Fitting a three-helix minibinder to a bacterial acetyltransferase

The surface covered by this binder is a greasy patch with charges around it. Two helices of the target supply most of the patch: L26, F27 and V30 on one, and L56, F60, L67, F70 and V71 on the other. Among these oily residues sit E25, E31, E61 and R64, with R81 close by. A flexible stretch near the target's start, including F10 and F11, lies against another part of the binder.

The target is a ribosomal-protein-serine acetyltransferase from Amnibacterium, possibly one domain of it: MSSTAPLGAFFAHRCAEDVDLVLRELFTTVEMHELVVANLERLRRWEEWAQPEPTLPRTFEYTRRRLDDFVAGRALPCAIRFRGELVGAVELDIDPVASTGAIGVWVSADAEGRGVARSACEAVLDHAFGSARLTRVEARIATANTRSRRLAEQLGFTLEGTLRRAHQLGGEHHDLAVYGMLAEDREAVRSGARRTAA

The binder is an 83-residue minibinder made of three helices, and it starts as: GDEDFIERRERPFEELLEMLSKLEDDDPDFAIEMLEDLLSWLEFMLERVEESDDEDNEELEEMLRKYIKKVKKMIRRIERRNR

The two are predicted to dock like this:
């Protein structure tokens, strides 16, 4: 079976019964913008990228740049659909020289607590260590963001350190927890030999 | 599958075109720039689909060609109205 998304430009993956990943595309701009606006207060709590006021042209331009990165092999920018509805995004940044990546995810309030973010991250990690052949994926999470830290730990990430005042939210600096996962850690998690408790 | 792929894009594509049509009234040059970026992406996608050996791609190719035609027509309309 081809392990690559067969078309690249038409990436789609069923993560779970009700959860699909699709490539974030220019024609999803309006839908994604509306989702960000509807969740803006929550997103601004933890996300630097959510601090500026969102606009449709900015969303379009961001999407175009992420797709350029995708074509260049430097990103996998996905949107998450739950029961057909757009509910969030999961993105993998790729450094092809280092063979390392960085993952980020968010879901709307309506999709919290249903395993959606976990399922999406699992699929991206399968891609990262499979077709993309990365040796390491990291996640940087505000230290106070306990929900996201718990997710990283449940996925099998290891806490590697804290970057002091590396994350700015609304004019205040916050610490970032750095989580890492190695390819061999992923193999152990997939076999069921190890699960990290929250 | 392929049907889910097409269904997930038709409504968002129409919504994007409607948004761009509304921008025409305020800033037609900017609307054209966004349409040209969309066109370039659609053409890239079609090229990737055509290079694939997957015979199940015929509906995807038709969808992409239809969208490309719509975008080109919209660009020409905006250019004629605002020159």
């Amino acid at each position: 079976m081809s392990s690559t998304a067969p078309l690249g430009a038409f990436f789609a993956h069923r993560c779970a019964e009700d959860v699909d990943l699709v490539l974030r595309e220019l024609f999803t701009t309006v839908e994604m913008h509306e989702l960000v606006v509807a969740n803006l207060e929550r997103l601004r709590r933890w996300e630097e990228w959510a601090q500026p006021e969102p606009t449709l042209p900015r969303t379009f331009e961001y999407t175009r740049r992420r797709l350029d990165d995708f074509v260049a092999g430097r990103a996998l920018p996905c949107a998450i659909r739950f029961r057909g509805e757009l509910v969030g995004a999961v993105e993998l940044d790729i450094d092809p020289v280092a063979s390392t990546g960085a993952i980020g995810v968010w879901v709307s309030a309506d999709a919290e607590g249903r395993g959606v973010a976990r399922s999406a991250c699992e699929a991206v990690l399968d891609h990262a260590f499979g077709s993309a052949r990365l040796t390491r994926v990291e996640a940087r999470i505000a230290t106070a963001n306990t929900r996201s830290r718990r997710l990283a730990e449940q996925l099998g990430f290891t806490l590697e350190g804290t970057l002091r005042r590396a994350h700015q939210l609304g004019g205040e600096h916050h610490d970032l927890a750095v989580y890492g996962m190695l390819a061999e850690d992923r193999e152990a998690v997939r076999s069921g030999a190890r699960r990290t408790a929250a | 599958g392929d049907e889910d792929f097409i269904e997930r894009r038709e409504r968002p594509f129409e919504e994007l075109l409607e948004m761009l049509s509304k921008l025409e009234d305020d800033d037609p040059d900017f609307a054209i720039e966004m349409l040209e970026d969309l066109l370039s992406w659609l053409e890239f996608m079609l090229e990737r689909v055509e290079e694939s050996d997957d015979e199940d791609n015929e509906e995807l190719e038709e969808m992409l060609r239809k969208y490309i035609k719509k975008v080109k027509k919209m660009i020409r309309r905006i250019e004629r109205r605002n020159r």

Every structure and every binding effect described here is computed, not measured in a laboratory.

In the starting model, the binder's helices 1 and 2 do most of the work. F13 and L16 on helix 1 meet the target's F27, while W41 on helix 2 reaches L26, L67 and V71. Two charged pairs flank them: binder R9 with target E25, and binder D37 with target R64. Helix 3 touches only F10. Each step below is compared with the running best, which at first is this starting design.

1. The first step combines two substitutions, R8Q on helix 1 and L64F on helix 3. R8 sits near two target residues of the same charge, R14 and R81, and L64 rests against the target's F10. The pair is predicted to bind more weakly than the starting design, which remains the running best. Neither new side chain has a reliably modelled contact, so the contacts don't explain the result or separate the two substitutions.

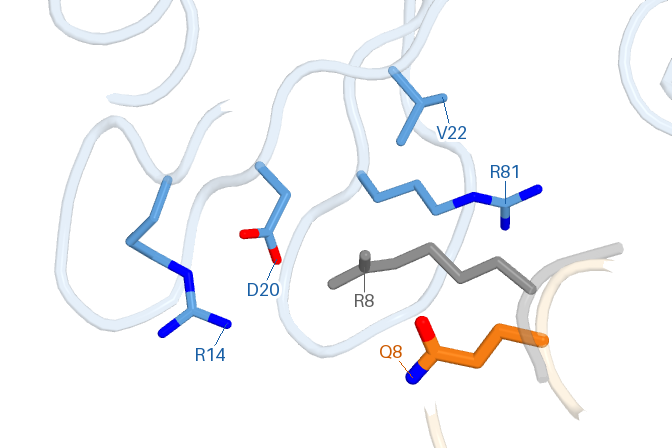
R8Q laid onto the earlier design's pose, with the old side chain in gray, the new one in orange and target residues R14, D20, V22 and R81 in blue. Throughout, dashed lines are the polar contacts of just the one model drawn; a bond that most other predictions lack is treated as absent in the text.

2. Next comes Y67Q, a single substitution on helix 3, where Y67 has no lasting contact with the target. The modelled interface improves greatly, and Y67Q is carried forward. Q67 makes no steady contact either. The differences appear elsewhere: binder W41 now hydrogen-bonds to target E25 and also meets F70, while F13 loses F27 and M45 loses A9. The W41 contacts may contribute, but the model doesn't show how a change at position 67 would produce them.

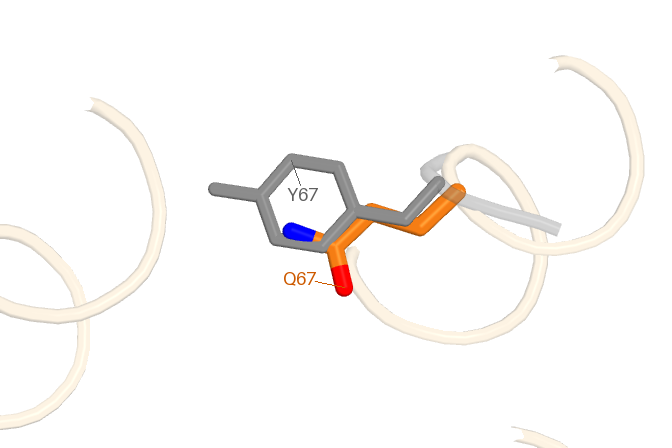
Y67Q on helix 3, with no target residue close enough to be drawn.

3. Step 3 is R9Q on helix 1. R9 forms a salt bridge with the target's E25 and lies against F27. With glutamine there, the design scores below the running best, which stays in place. Q9 keeps its contact with F27 but loses the salt bridge, and nearby F5 lets go of the target's A12. The likely reason is charge: glutamine is neutral and cannot form an ionic pair with E25.

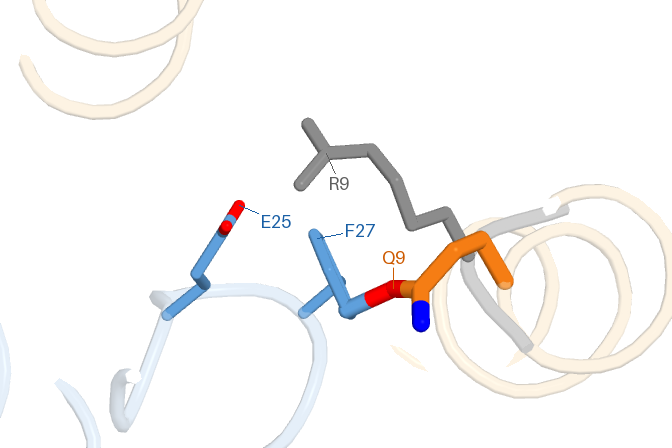
R9Q beside target residues E25 and F27.

4. Two aromatic residues change together in this step, F13L on helix 1 and F44W on helix 2. In the running best, F13 has only a slight contact with target F27, and F44 rests on V71. The double substitution is predicted to bind much more weakly and is not kept. Yet L13 sits against F27, and W44 covers both F70 and V71. What changes for the worse is the wider pose, which shifts and costs W41 its hydrogen bond to E25. That loss may matter, though the model can't say which substitution causes it.

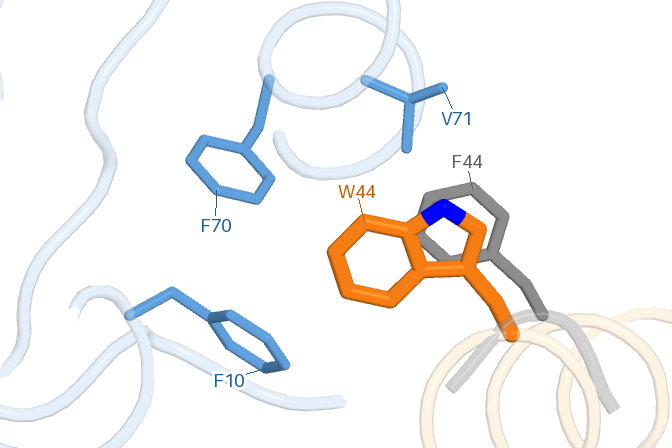
F44W beside target residues F10, F70 and V71.

5. Here R9N on helix 1 is paired with I32L on helix 2. R9 again brings its salt bridge to E25 and its contact with F27, whereas I32 has no steady contact with the target. The modelled interface deteriorates sharply, and the running best stands. N9 still touches F27 but has no charge to offer E25, a plausible part of the loss. The pose also moves, and W41 gives up L23 and E25. L32 remains without a steady contact, and its share can't be isolated.

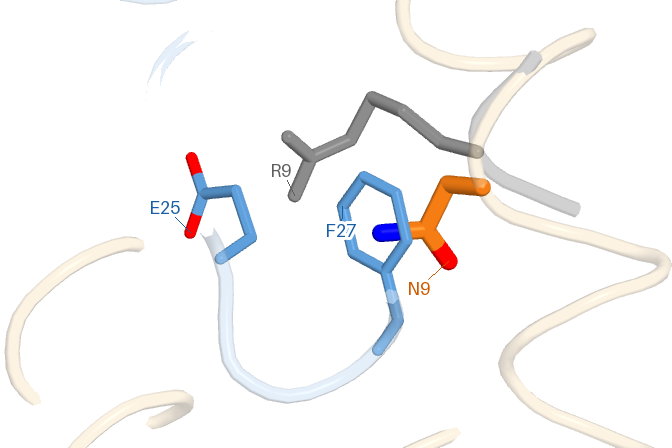
R9N beside target residues E25 and F27.

6. Step 6 places two tyrosines on helix 1, R8Y and E15Y. R8 forms a salt bridge with the target's D20 while lying near the like-charged R14 and R81; E15 lightly brushes V30 and E31. The result scores below the running best and is set aside. This happens even though Y8 hydrogen-bonds to D20 and touches V22, R81 and G84, while Y15 meets V30 and E34. M19 does lose L56, but overall the contacts don't explain the weaker prediction.

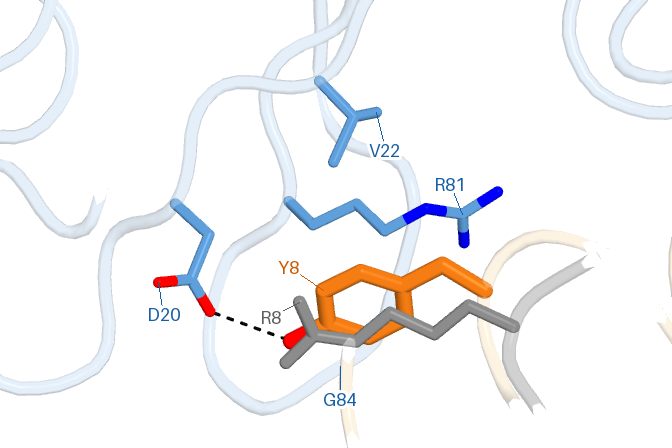
R8Y beside target residues D20, V22, R81 and G84.

7. The next pair is P12S on helix 1 and F44Y on helix 2. P12 lies against target F27, and F44 against V71. Together they are predicted to bind more tightly, and both are carried forward. S12 keeps F27 and adds a hydrogen bond to target E31, while Y44 keeps V71. The polar serine side chain can hydrogen-bond where proline's cannot, which may help. Since the substitutions arrive together, neither can claim the gain alone.

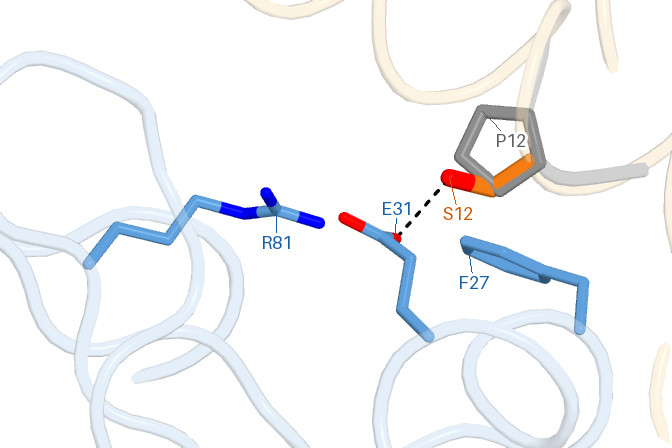
P12S beside target residues F27, E31 and R81.

8. Position 9 changes again, this time alone, with R9S. In the new running best, R9 touches target F11 and F27 and holds its salt bridge with E25. Serine is predicted to bind much more weakly, so arginine stays. S9 retains only the F27 contact. It is both shorter than arginine and uncharged, so the lost pairing with E25 is the likeliest cause.

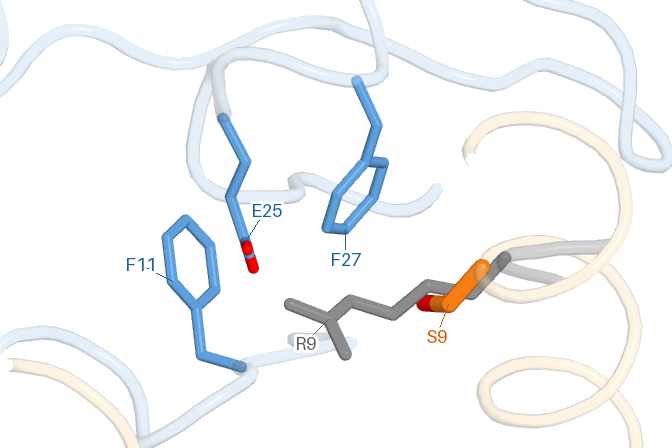
R9S beside target residues F11, E25 and F27.

9. Step 9 joins R9N with R48N on helix 2. R9 has the contacts just described, and R48 lies against the target's L7. The pair falls far below the running best and is dropped. N9 keeps F27 but loses F11 and the salt bridge; N48 has just a faint contact with G8. Around them, M45 moves from F11 to F10, and M63 also gains F10. Losing the positive charge opposite E25 probably hurts, though R48N may contribute as well.

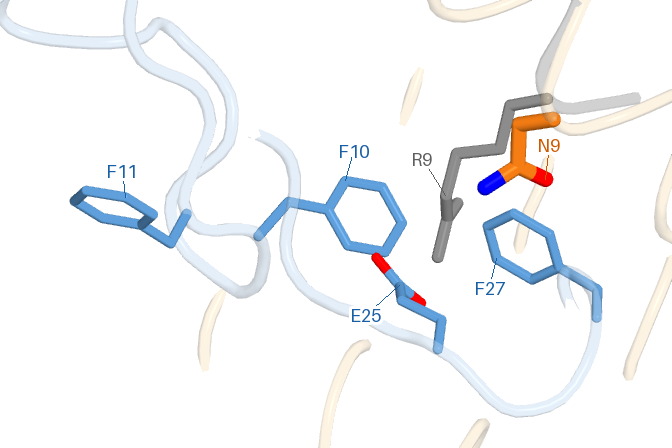
R9N beside target residues F10, F11, E25 and F27.

10. A single substitution on helix 2 follows, D37F. D37 forms a salt bridge with target R64 and touches F60, although the like-charged E61 is close by. With phenylalanine, the modelled interface deteriorates badly, and D37 remains. F37 does find oily neighbours, L26 and L67, and still touches R64. But it has no negative charge to pair with that arginine, the likely cost here.

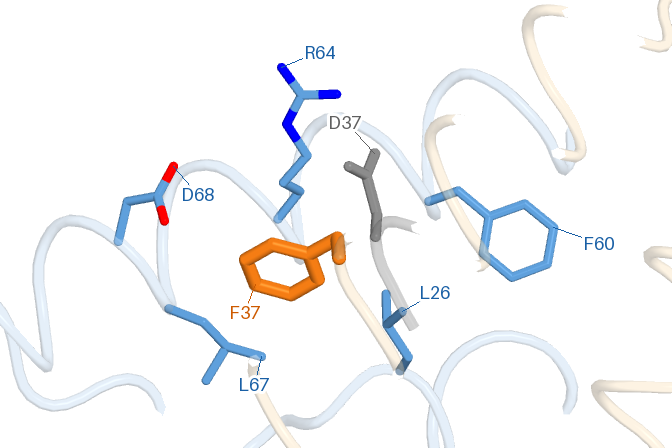
D37F beside target residues L26, F60, R64, L67 and D68.

11. Two neighbouring charges on helix 1 are reversed at once, R8D and R9E. R8 touches the target's R81 and G84 and hydrogen-bonds to the backbone of G84, while R9 pairs with E25 and meets F11 and F27. The double substitution is predicted to bind far more weakly and is rejected. The model places neither new side chain with any certainty. One plausible reason is that E9 would bring a negative charge towards the equally negative E25.

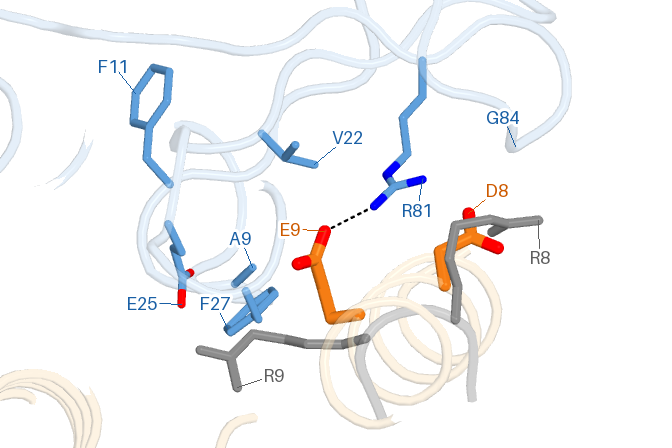
R8D and R9E beside target residues A9, F11, V22, E25, F27, R81 and G84.

12. R8D appears again, now with W41Y on helix 2. R8 has the same contacts as before. W41 lies among target residues L23, E25, L26, L67 and F70, and hydrogen-bonds to E25. This pair too scores far below the running best, which is unchanged. No dependable contacts are modelled for D8 or Y41. Tyrosine is smaller than tryptophan and may fill the oily site less well, but R8D clouds the comparison.

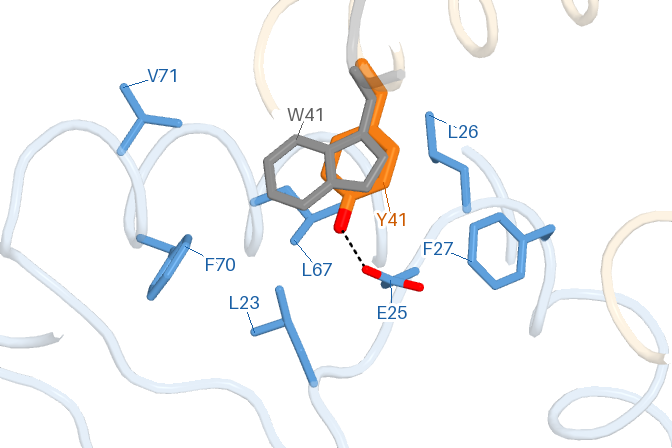
W41Y beside target residues L23, E25, L26, F27, L67, F70 and V71.

13. Step 13 makes R9K and E15R, both on helix 1. R9 holds E25 and touches F11 and F27; E15 rests on V30. Predicted binding is essentially level with the running best, so the existing design is kept. K9 preserves the salt bridge with E25 and the contact with F27, though not F11. R15 stays on V30 and adds a salt bridge with target E34. Lysine's positive charge probably explains why this change at position 9 is tolerated.

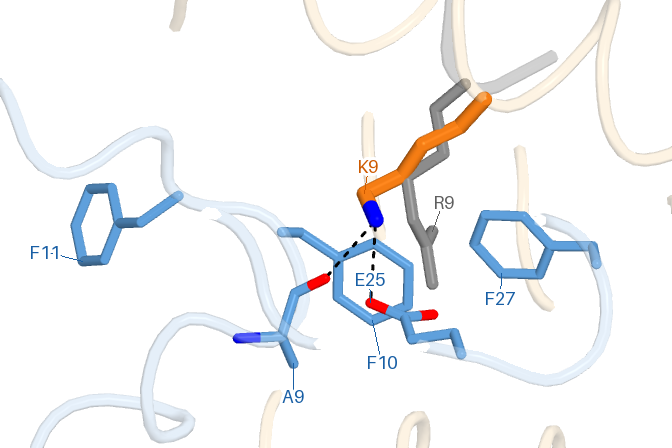
R9K beside target residues A9, F10, F11, E25 and F27.

14. This step pairs M19A on helix 1 with K66R on helix 3. M19 lies against the target's L56, and K66 has no steady contact. The new design scores above the running best, and both substitutions are carried forward. A19 only grazes V30 and L56, and R66 still has no lasting contact. The contacts therefore don't explain the gain, nor do they show which substitution matters.

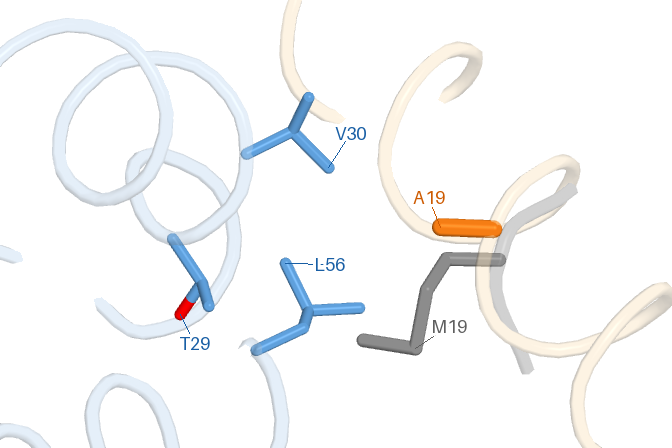
M19A beside target residues T29, V30 and L56.

15. Y44K changes helix 2 alone. Y44 lies against the target's V71. Lysine is predicted to bind more weakly, and tyrosine stays. K44 forms a salt bridge with D68, and W41 picks up contact with V71, but K44 itself no longer covers that valine. The new charge pair apparently doesn't make up for the lost aromatic contact.

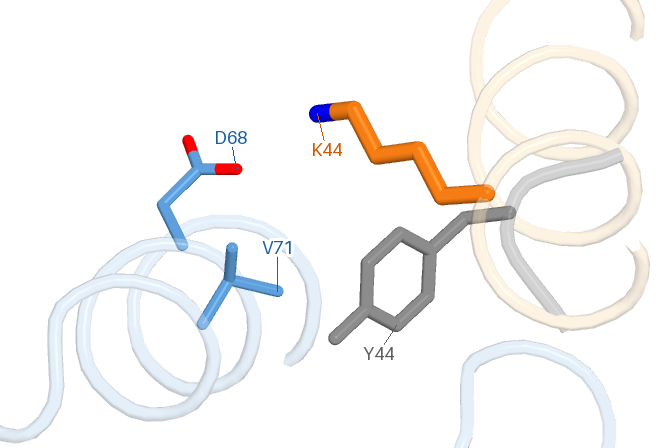
Y44K beside target residues D68 and V71.

16. The last step joins D37S and R48N, both on helix 2. D37 has its salt bridge with R64 and its contact with F60; R48 rests on the target's P6. The modelled interface is worse than the running best, so neither substitution is kept. S37 still touches F60 and R64, but the salt bridge is gone, while N48 moves to L7. Serine's lack of charge is a likely factor, with R48N as a possible second one.

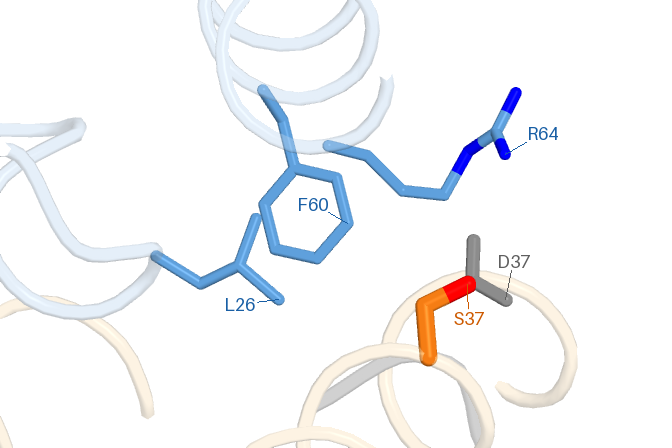
D37S beside target residues L26, F60 and R64.

The best design overall is therefore the one from step 14, carrying Y67Q, P12S, F44Y, M19A and K66R. It is predicted to bind far more tightly than the starting design. Its sequence is: GDEDFIERRERSFEELLEALSKLEDDDPDFAIEMLEDLLSWLEYMLERVEESDDEDNEELEEMLRRQIKKVKKMIRRIERRNR

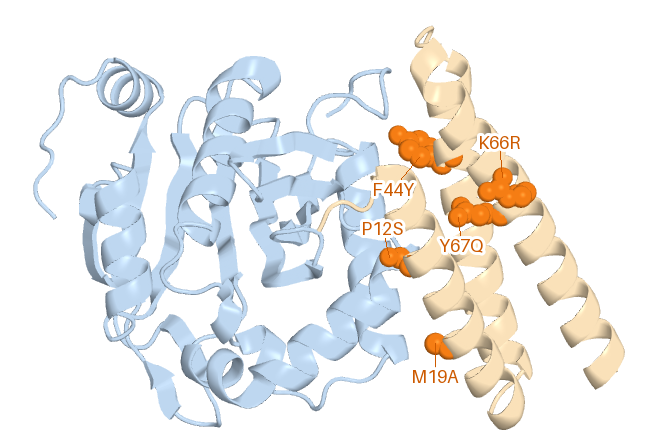
The whole final complex, with the target in pale blue, the binder in pale orange and the side chains that differ from the start shown as orange spheres.

What does this target want from a binder? The predictions favor an oily core held between two charge pairs. At position 9, facing E25, they favor a positive side chain: glutamine and serine alone lower the score, asparagine does so in two pairs, and lysine holds level alongside E15R. At position 37, facing R64, they favor a negative one. Phenylalanine alone is much worse, and serine is worse when paired with R48N.

Between these sites, W41 fills the greasy groove and bonds to E25. Keeping it seems wise, though its only replacement came with R8D. Position 44 suits a flat aromatic against V71: tyrosine belongs to a successful pair, lysine alone does worse, and tryptophan appears only in a failed pair. A small polar serine at 12, near E31, and a small alanine at 19 both belong to improved designs, but neither was tested alone.

Arginine at 8 is best left in place, since every pair that replaces it does worse, though none isolates its role. Y67Q is a reminder that a residue away from the interface can matter for reasons the contacts don't reveal. Above all, the predictions advise against removing or reversing the charges that face E25 and R64, and against assuming that more contacts mean tighter binding.